# Side-chain replacements in a minibinder for molybdopterin adenylyltransferase

The target was molybdopterin adenylyltransferase from Corynebacterium.

Target sequence: MVDQSLAKNEATRAAVIVSSHRVQTGVKPNHAGALAKEMLAASGYAVDEPRVIGEGRDDVSEALDQALATGARIILISGGTGCGPTDYTPEVAMERIHVRLTGVETQVLLAGLASSSKAGLSRAVIGLTSREPDATLIVTAPSSAGGVRDTLGVVLPLVDSITRKLAGC

Starting minibinder: GANVEALANSEGAEGVTEKEAREFFEYVAEKLAESKFPPREAEDYYDDAADYLTVYEYTGKEEDLEAALRYFRYVLRKIKEANQ

This is the structural model for those sequences.
């Protein structure tokens, strides 16, 4: 029997941001945020309650900067990845991303297309804030629970590989 | 088929398997796509129902399945009303 008292309980921090007017106003439950939190927690991250914000560049920019300031090593932003008039999440994320992971973005697109032809409408981006071992992985995703599931389903199994590459391994 | 017709005409989630719910989801999606002028409310409820089903597949909680089925049935009703 393995002694569980020796396991580290200092979990790496993850943050969840949900950009959605309908969730913010209570018209729609925060299914995407709740699922993102659960998936990140199941992968061993310490995850606070998802932050629900409005739509548009300024709201996303402020929330992303605040999440970065907490020391989160993964930040998921759900919503704002379409081509609508308030959809600026990819642009905001790209202002902070130094190393874009276009192959991972393609894997997410392929997973999404297996579920829905509408997955191709997403402009989601995924990348690292630096090449340093302490870089934050920024993950943007559609507003739906299915989009979050497909995105994190691809990304989370790859995190160990990303971390090792940042460490020079 | 008869399974999706039974689900469309019933209430609740009793005895409904995950596979049956997924088949019902696909049936409702088909009906929505066939509608020339689907009411905006129907599209919103379909999206919400799809979220509930996704969460149910992760949580296993019957309340999420019941919500998904209720919303899918509502979508079918709104499509039918819009076609009248």
């Amino acid at each position: 029997m393995v002694d569980q008292s020796l396991a580290k309980n200092e979990a790496t921090r993850a943050a969840v941001i949900v950009s959605s007017h309908r969730v913010q106003t209570g018209v729609k439950p925060n299914h995407a945020g709740a699922l993102a939190k659960e998936m990140l927690a199941a992968s061993g991250y310490a995850v606070d309650e998802p932050r629900v914000i409005g739509e548009g560049r300024d709201d996303v920019s402020e929330a992303l900067d605040q999440a970065l300031a907490t020391g989160a090593r993964i930040i998921l932003i759900s919503g704002g990845t379409g081509c609508g008039p308030t959809d600026y999440t990819p642009e905001v994320a790209m202002e902070r991303i130094h190393v874009r992971l276009t192959g991972v973005e393609t894997q997410v697109l392929l997973a999404g297309l297996a579920s829905s032809s509408k997955a191709g409408l997403s402009r989601a981006v995924i990348g690292l804030t630096s090449r340093e071992p302490d870089a934050t992985l920024i993950v943007t995703a559609p507003s739906s629970a299915g989009g979050v599931r497909d995105t994190l389903g691809v990304v989370l199994p790859l995190v160990d590989s990303i971390t090792r590459k940042l460490a020079g391994c | 088929g008869a399974n999706v017709e039974a689900l469309a005409n019933s209430e609740g989630a009793e005895g409904v398997t995950e596979k049956e719910a997924r088949e019902f989801f696909e049936y409702v999606a088909e009906k929505l796509a066939e509608s020339k002028f689907p009411p905006r409310e129907a599209e919103d409820y379909y999206d919400d129902a799809a979220d509930y089903l996704t969460v149910y597949e992760y949580t296993g909680k019957e309340e999420d399945l019941e919500a998904a089925l209720r919303y899918f049935r509502y979508v079918l009703r709104k499509i039918k009303e819009a076609n009248q």

Every structure and binding outcome described here was computed, not measured.

## Trial 1

Asp51→Leu/Thr54→Val/Val55→Pro altered helix 3 of the starting design, the first reference. Asp51 had formed a salt bridge with target Lys28, packed against His31 and Ala145, and hydrogen-bonded to the Ala145 backbone. Thr54 had touched target Ala145 and Arg149, and Val55 target His31.

With these replacements, the predicted complex was far weaker. No reliable pose emerged, plausibly because leucine cannot make aspartate's polar contacts and proline disrupts helices.

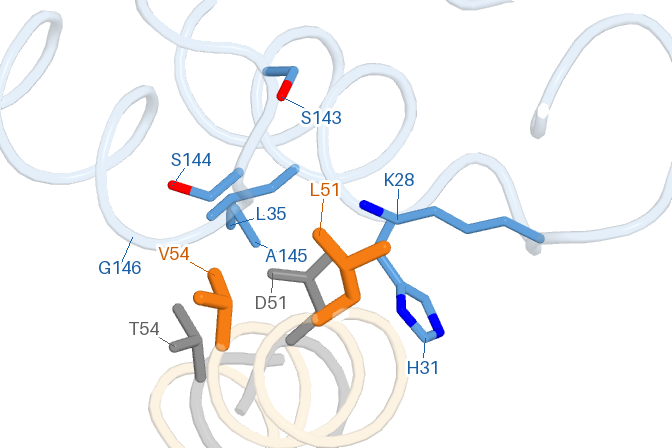
Asp51→Leu/Thr54→Val overlaid on the earlier pose, with old side chains gray, new ones orange and target residues, including Lys28, His31 and Ala145, blue. Dashes in these pictures mark polar contacts in a single prediction; the discussion ignores those that don't recur across predictions.

## Trial 2

Asp51→Lys/Val55→Ala reversed the charge facing target Lys28 and shortened a side chain touching target His31.

Binding was predicted to be impaired. The binder sat differently, and neither new residue kept a steady contact. Repulsion between the two lysines may have contributed.

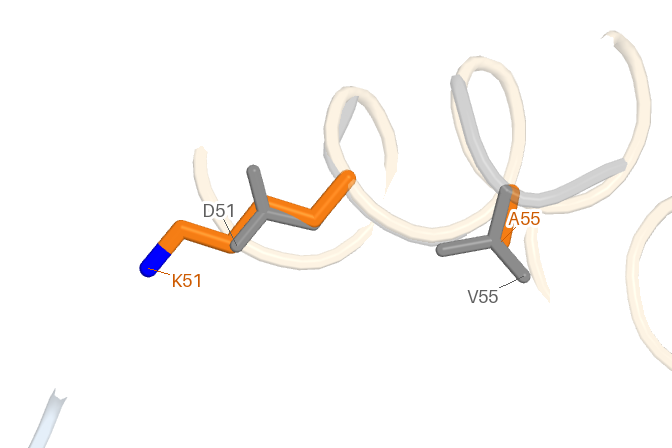
Asp51→Lys/Val55→Ala, with the old binder overlaid on the new pose.

## Trial 3

Asp48→Asn/Asp51→Ala/Thr59→Phe removed the acids paired with target Arg22 and Lys28, respectively, and enlarged a residue that had grazed target Glu38.

The computed change in binding was a large decrease. The binder could not be placed reliably, perhaps because both basic residues had lost their partners.

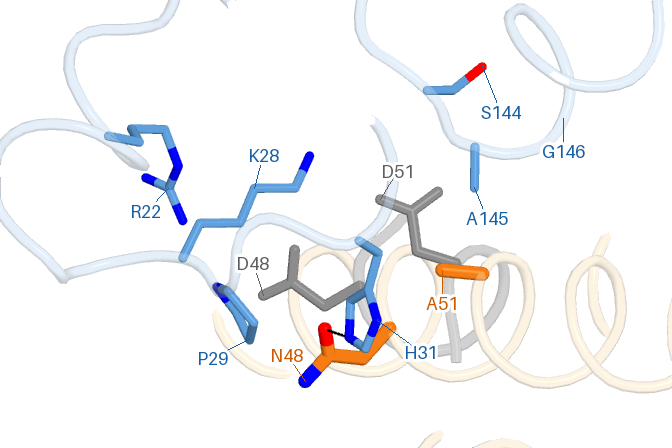
Asp48→Asn/Asp51→Ala near target Arg22, Lys28 and His31.

## Trial 4

Asp48→Tyr/Thr54→Leu put larger side chains where aspartate had paired with target Arg22 and threonine had met target Ala145 and Arg149.

This variant's modelled binding was far weaker than the reference's. No dependable pose was found, so crowding by leucine remained only a possible explanation.

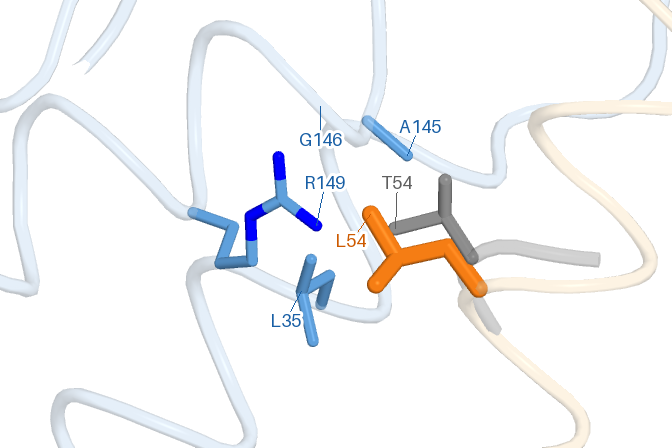
Thr54→Leu near target Ala145, Gly146 and Arg149.

## Trial 5

Pro38→Val/Thr54→Ala changed a binder loop residue with no steady target contact and trimmed the threonine lying against target Ala145 and Arg149.

With this pair, the predicted complex was tighter, and the variant became the reference. Ala54 touched only target Ala145, while Val38 made no lasting contact. Alanine is small and favors helices, so it may have seated helix 3 better, although the loop replacement could also have helped.

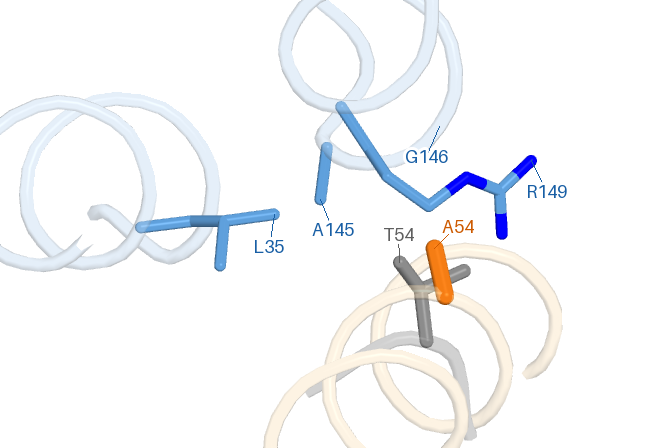
Thr54→Ala near target Ala145, Gly146 and Arg149.

## Trial 6

In Arg22→Tyr/Tyr58→Phe, the binder's own Arg22, on helix 2, had sat near the like charge of target Arg149. Tyr58, on helix 3, had rested against target Leu35, Glu38 and Met39.

Predicted binding was impaired. Yet Tyr22 hydrogen-bonded to target Arg149, Phe58 kept the same neighbors, and binder Asp44 gained a salt bridge with target Arg22. These contacts did not explain the decline.

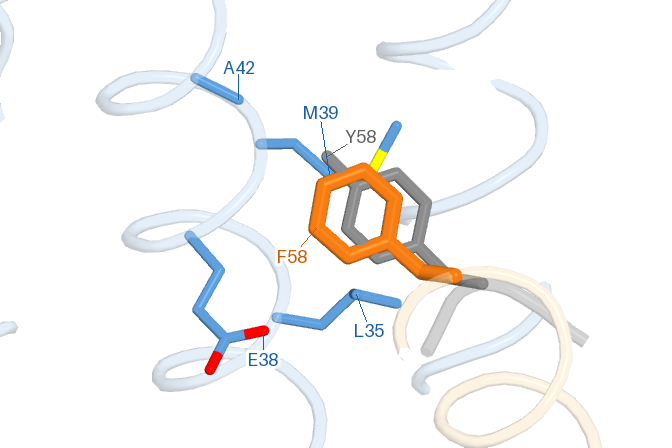
Tyr58→Phe near target Leu35, Glu38 and Met39.

## Trial 7

Asp51→Gln/Ala54→Ser neutralized the partner of target Lys28 and added a hydroxyl where alanine had touched target Ala145.

The calculation returned a large decrease in binding, with no trustworthy pose. Glutamine, though polar, probably lacked the charge and geometry to stand in for aspartate.

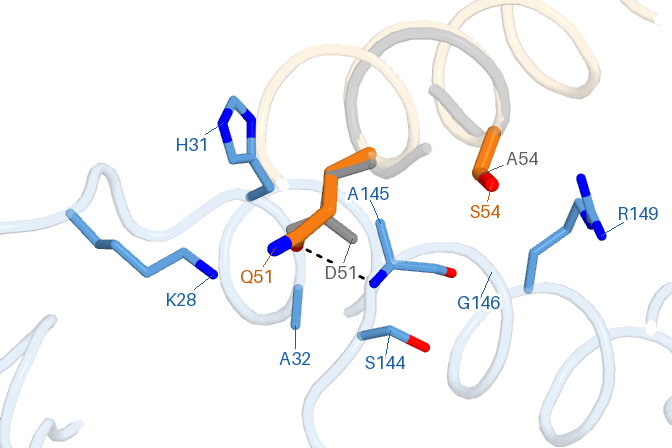
Asp51→Gln/Ala54→Ser near target Lys28, His31 and Ala145.

## Trial 8

Arg22→Lys/Ala54→Tyr/Tyr58→Trp kept a positive charge near target Arg149 and enlarged the residues facing target Ala145 and the target's Leu35, Glu38 and Met39 patch.

Predicted binding fell far below the reference's. No convincing pose formed, possibly because the larger rings held helix 3 off the surface.

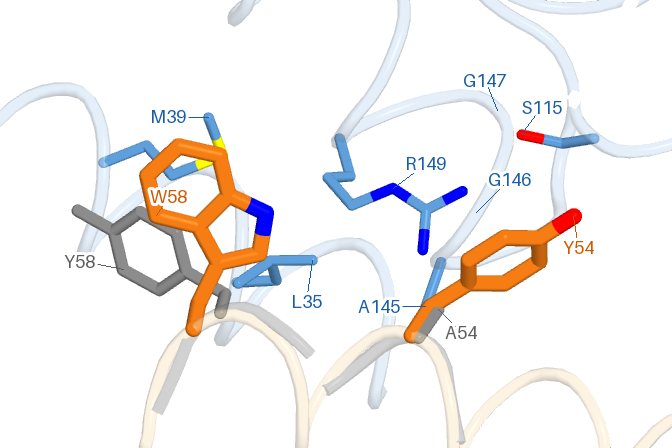
Ala54→Tyr/Tyr58→Trp overlaid on the earlier pose, near target Leu35, Met39 and Ala145.

## Trial 9

Asp47→Glu/Asp48→Glu lengthened two acids on helix 3. In the reference, Asp47 had no steady contact, and Asp48 only brushed target Arg22 and Lys28.

With both introduced, the modelled complex was tighter, and this variant became the reference. Glu47 formed salt bridges with target Arg22 and Lys28 and packed against the latter. Glu48 lay against target Pro29 and hydrogen-bonded to His31, while binder Asp44 gained a salt bridge with target Arg22. The extra methylene groups likely let the same charges reach their partners more easily.

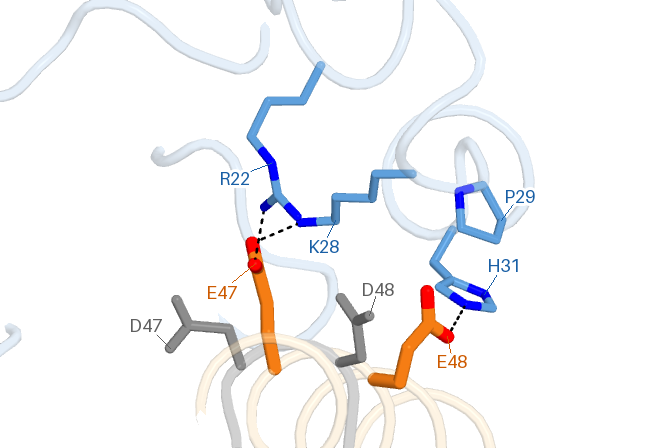
Asp47→Glu/Asp48→Glu near target Arg22, Lys28, Pro29 and His31.

## Trial 10

Asp44→Phe/Ala54→Thr replaced an acid paired with target Arg22 and restored threonine beside target Ala145.

The variant was impaired in predicted binding. Phe44 leaned on target Arg22, and Thr54 touched target Ala145 and Arg149. Binder Glu48 gained a salt bridge with target Lys28, but Glu47 lost its hold on both basic residues, which may have outweighed the gains.

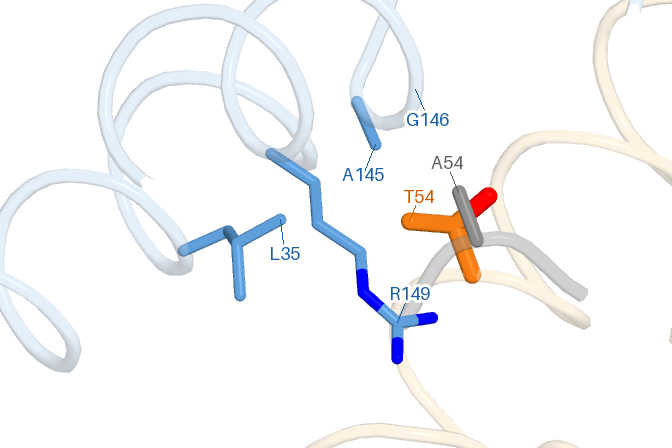
Ala54→Thr near target Ala145, Gly146 and Arg149.

## Trial 11

Asp51→Gly/Tyr58→His removed the side chain linking target Lys28, His31 and Ala145, and shrank the ring against target Leu35, Glu38 and Met39.

The predicted effect on binding was a large decrease, and the pose was uncertain. Glycine may have loosened the helix as well as forfeiting contacts, and polar histidine may have suited leucine and methionine poorly.

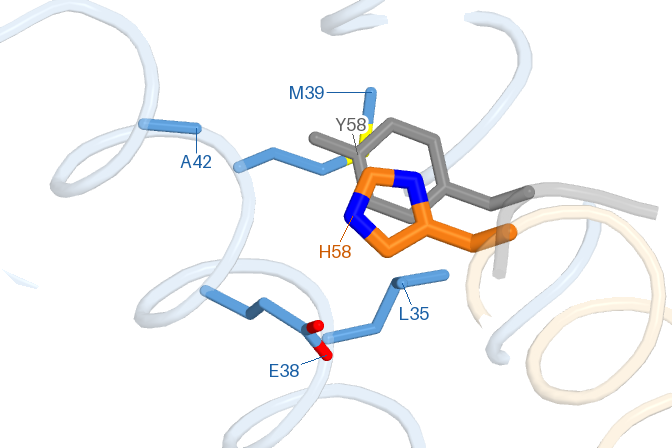
Tyr58→His near target Leu35, Glu38 and Met39.

## Trial 12

Ala33→Asp/Tyr74→Leu/Ile79→Leu changed residues on binder helices 2 and 4, none in steady contact with the target.

Computed binding was about on par with that of the reference, which was retained. The new residues made no lasting contacts either, which probably explains the similarity.

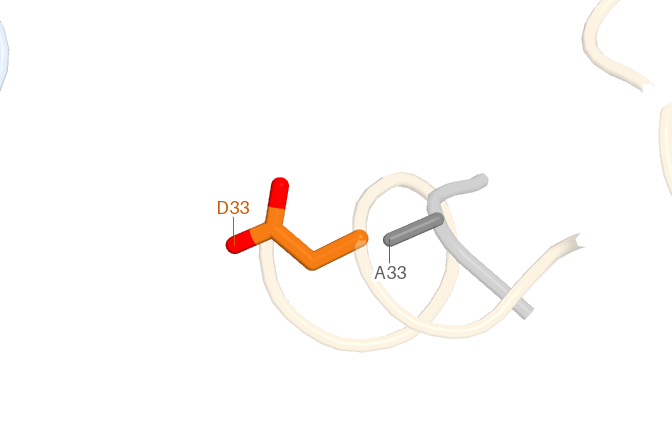
Ala33→Asp, with no target residue close enough to draw.

## Trial 13

Ala54→Asp/Tyr58→Arg placed charges where alanine had touched target Ala145 and tyrosine had covered target Leu35, Glu38 and Met39.

With these charges introduced, the predicted complex was far weaker. It had no well-defined pose, perhaps reflecting the cost of stripping water from charged groups against largely nonpolar surfaces.

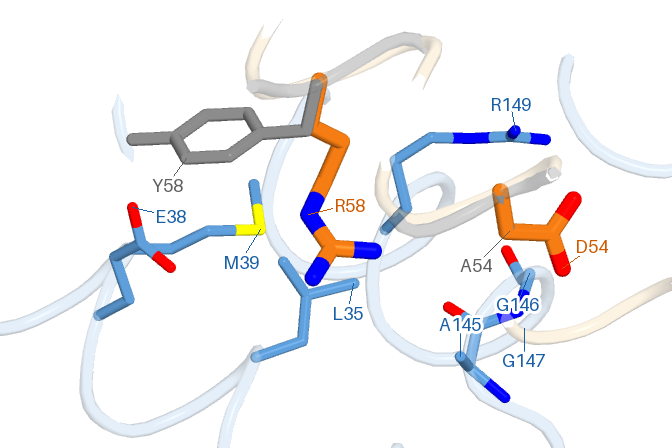
Ala54→Asp/Tyr58→Arg overlaid on the earlier pose, near target Leu35, Glu38 and Ala145.

## Trial 14

Glu48→Ile/Ala54→Met replaced the acid contacting target Pro29 and His31 and lengthened the residue against target Ala145.

Modelled binding was severely impaired. Ile48 still touched target Pro29 but lost the His31 hydrogen bond, and binder Glu47 let go of target Lys28. Met54 reached target Ala145 and Gly146, but this packing apparently could not repay the lost polar contacts.

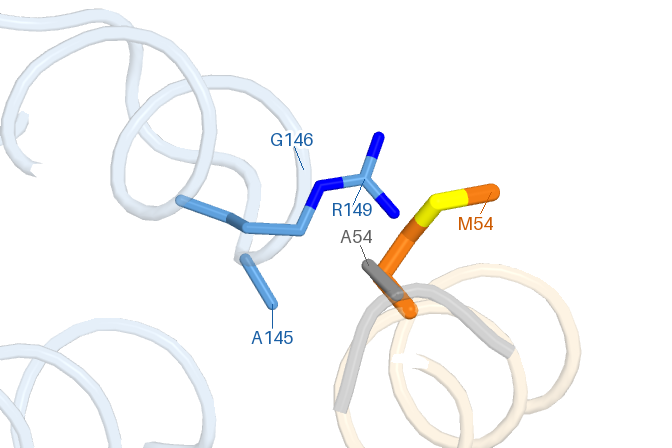
Ala54→Met near target Ala145, Gly146 and Arg149.

## Trial 15

Tyr52→Thr/Ala54→Trp removed a ring resting on target His31 and added one where alanine had met target Ala145.

The computed result was a large drop in binding, with no credible pose. Lost histidine packing, crowding by tryptophan or both could have been responsible.

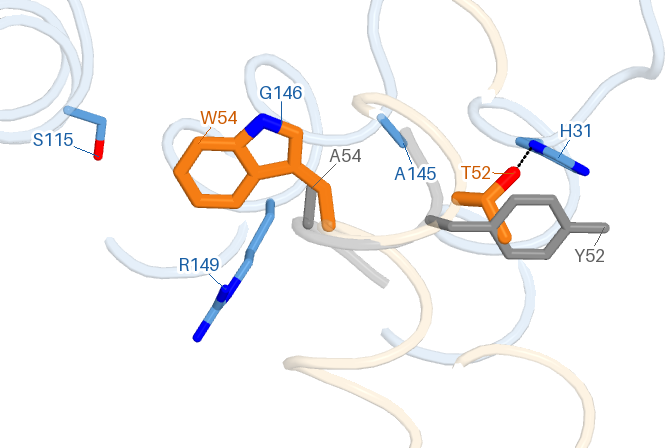
Tyr52→Thr/Ala54→Trp near target His31, Ala145 and Arg149.

## Trial 16

Ala6→Glu/Glu48→Asp/Ala54→Thr changed a helix 1 residue without steady contacts, shortened the acid at target Pro29 and His31, and enlarged the neighbor of target Ala145.

Binding was predicted to be weaker than the reference's. Asp48 paired with target Arg22, Thr54 touched target Ala145 and Arg149, and binder Val55 met target His31. As in trial 10, which also introduced Thr54, binder Glu47 lost its salt bridges, hinting that threonine shifted the helix.

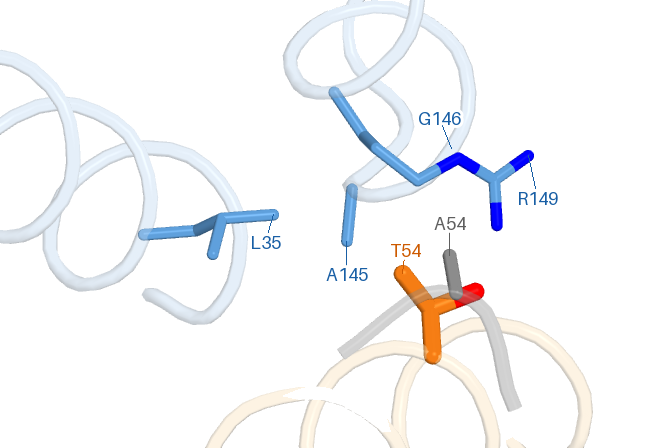
Ala54→Thr near target Leu35, Ala145 and Arg149.

## Trial 17

Ala2→Pro/Asp44→Tyr/Arg70→Lys replaced an acid paired with target Arg22, along with residues on helices 1 and 4 that had no steady contacts.

With these replacements, the predicted complex was tighter, and the variant became the reference. Tyr44 hydrogen-bonded to the backbone of target Val27, while Pro2 and Lys70 made no lasting contacts. Target Lys28 gained a salt bridge with binder Glu48 and lost its packing with Glu47. Tyrosine's hydroxyl, absent from Phe44 in trial 10, may have helped, but no variant isolated it.

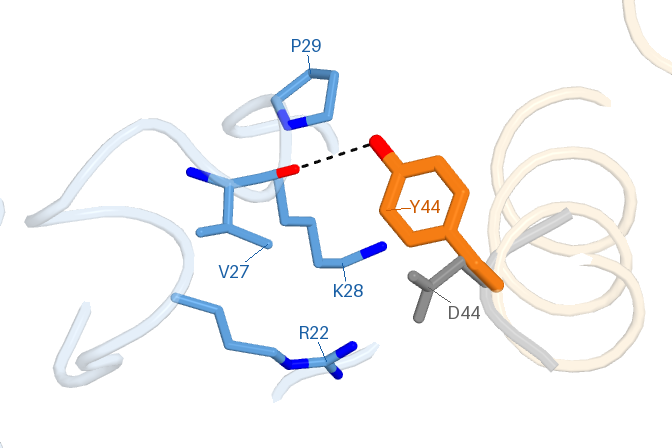
Asp44→Tyr near target Arg22, Val27 and Lys28.

## The resulting design and its lessons

The best design came from trial 17 and was predicted to bind far better than the start. It carried Ala2→Pro/Pro38→Val/Asp44→Tyr/Asp47→Glu/Asp48→Glu/Thr54→Ala/Arg70→Lys, and its interface was modelled with confidence.

Final sequence: GPNVEALANSEGAEGVTEKEAREFFEYVAEKLAESKFVPREAEYYYEEAADYLAVYEYTGKEEDLEAALKYFRYVLRKIKEANQ

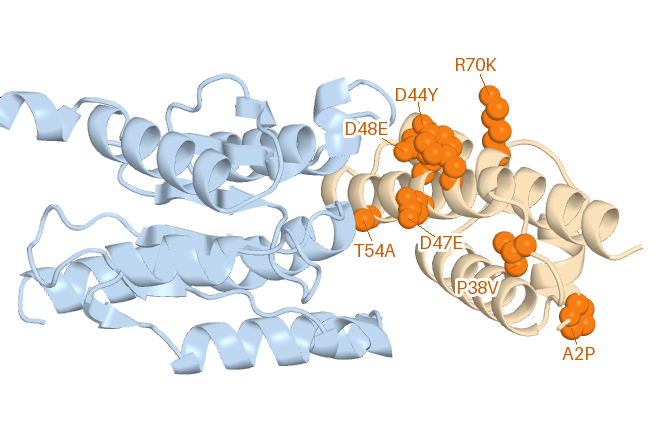
The whole final complex, with the target pale blue, the binder pale orange and side chains differing from the start as orange spheres.

Binder helix 3 carried the interface. Because replacements always came in groups, the preferences of single positions remained inferences.

The predictions favored acids facing the target's basic residues. Glu47 paired with target Arg22, Glu48 engaged target Lys28, Pro29 and His31, and Asp51 linked target Lys28, His31 and Ala145. They also favored a small alanine at position 54, against target Ala145. Tyrosines flanked this center: Tyr44 reached the target Val27 backbone, Tyr52 lay against target His31, and Tyr58 covered target Leu35, Glu38 and Met39. Binder Glu57, never varied, made a backbone hydrogen bond with target Arg149.

The predictions disfavored designs that replaced Asp51, Tyr52 or Tyr58, removed the charge at position 48, put proline at position 55, or placed anything larger or more polar than alanine at position 54.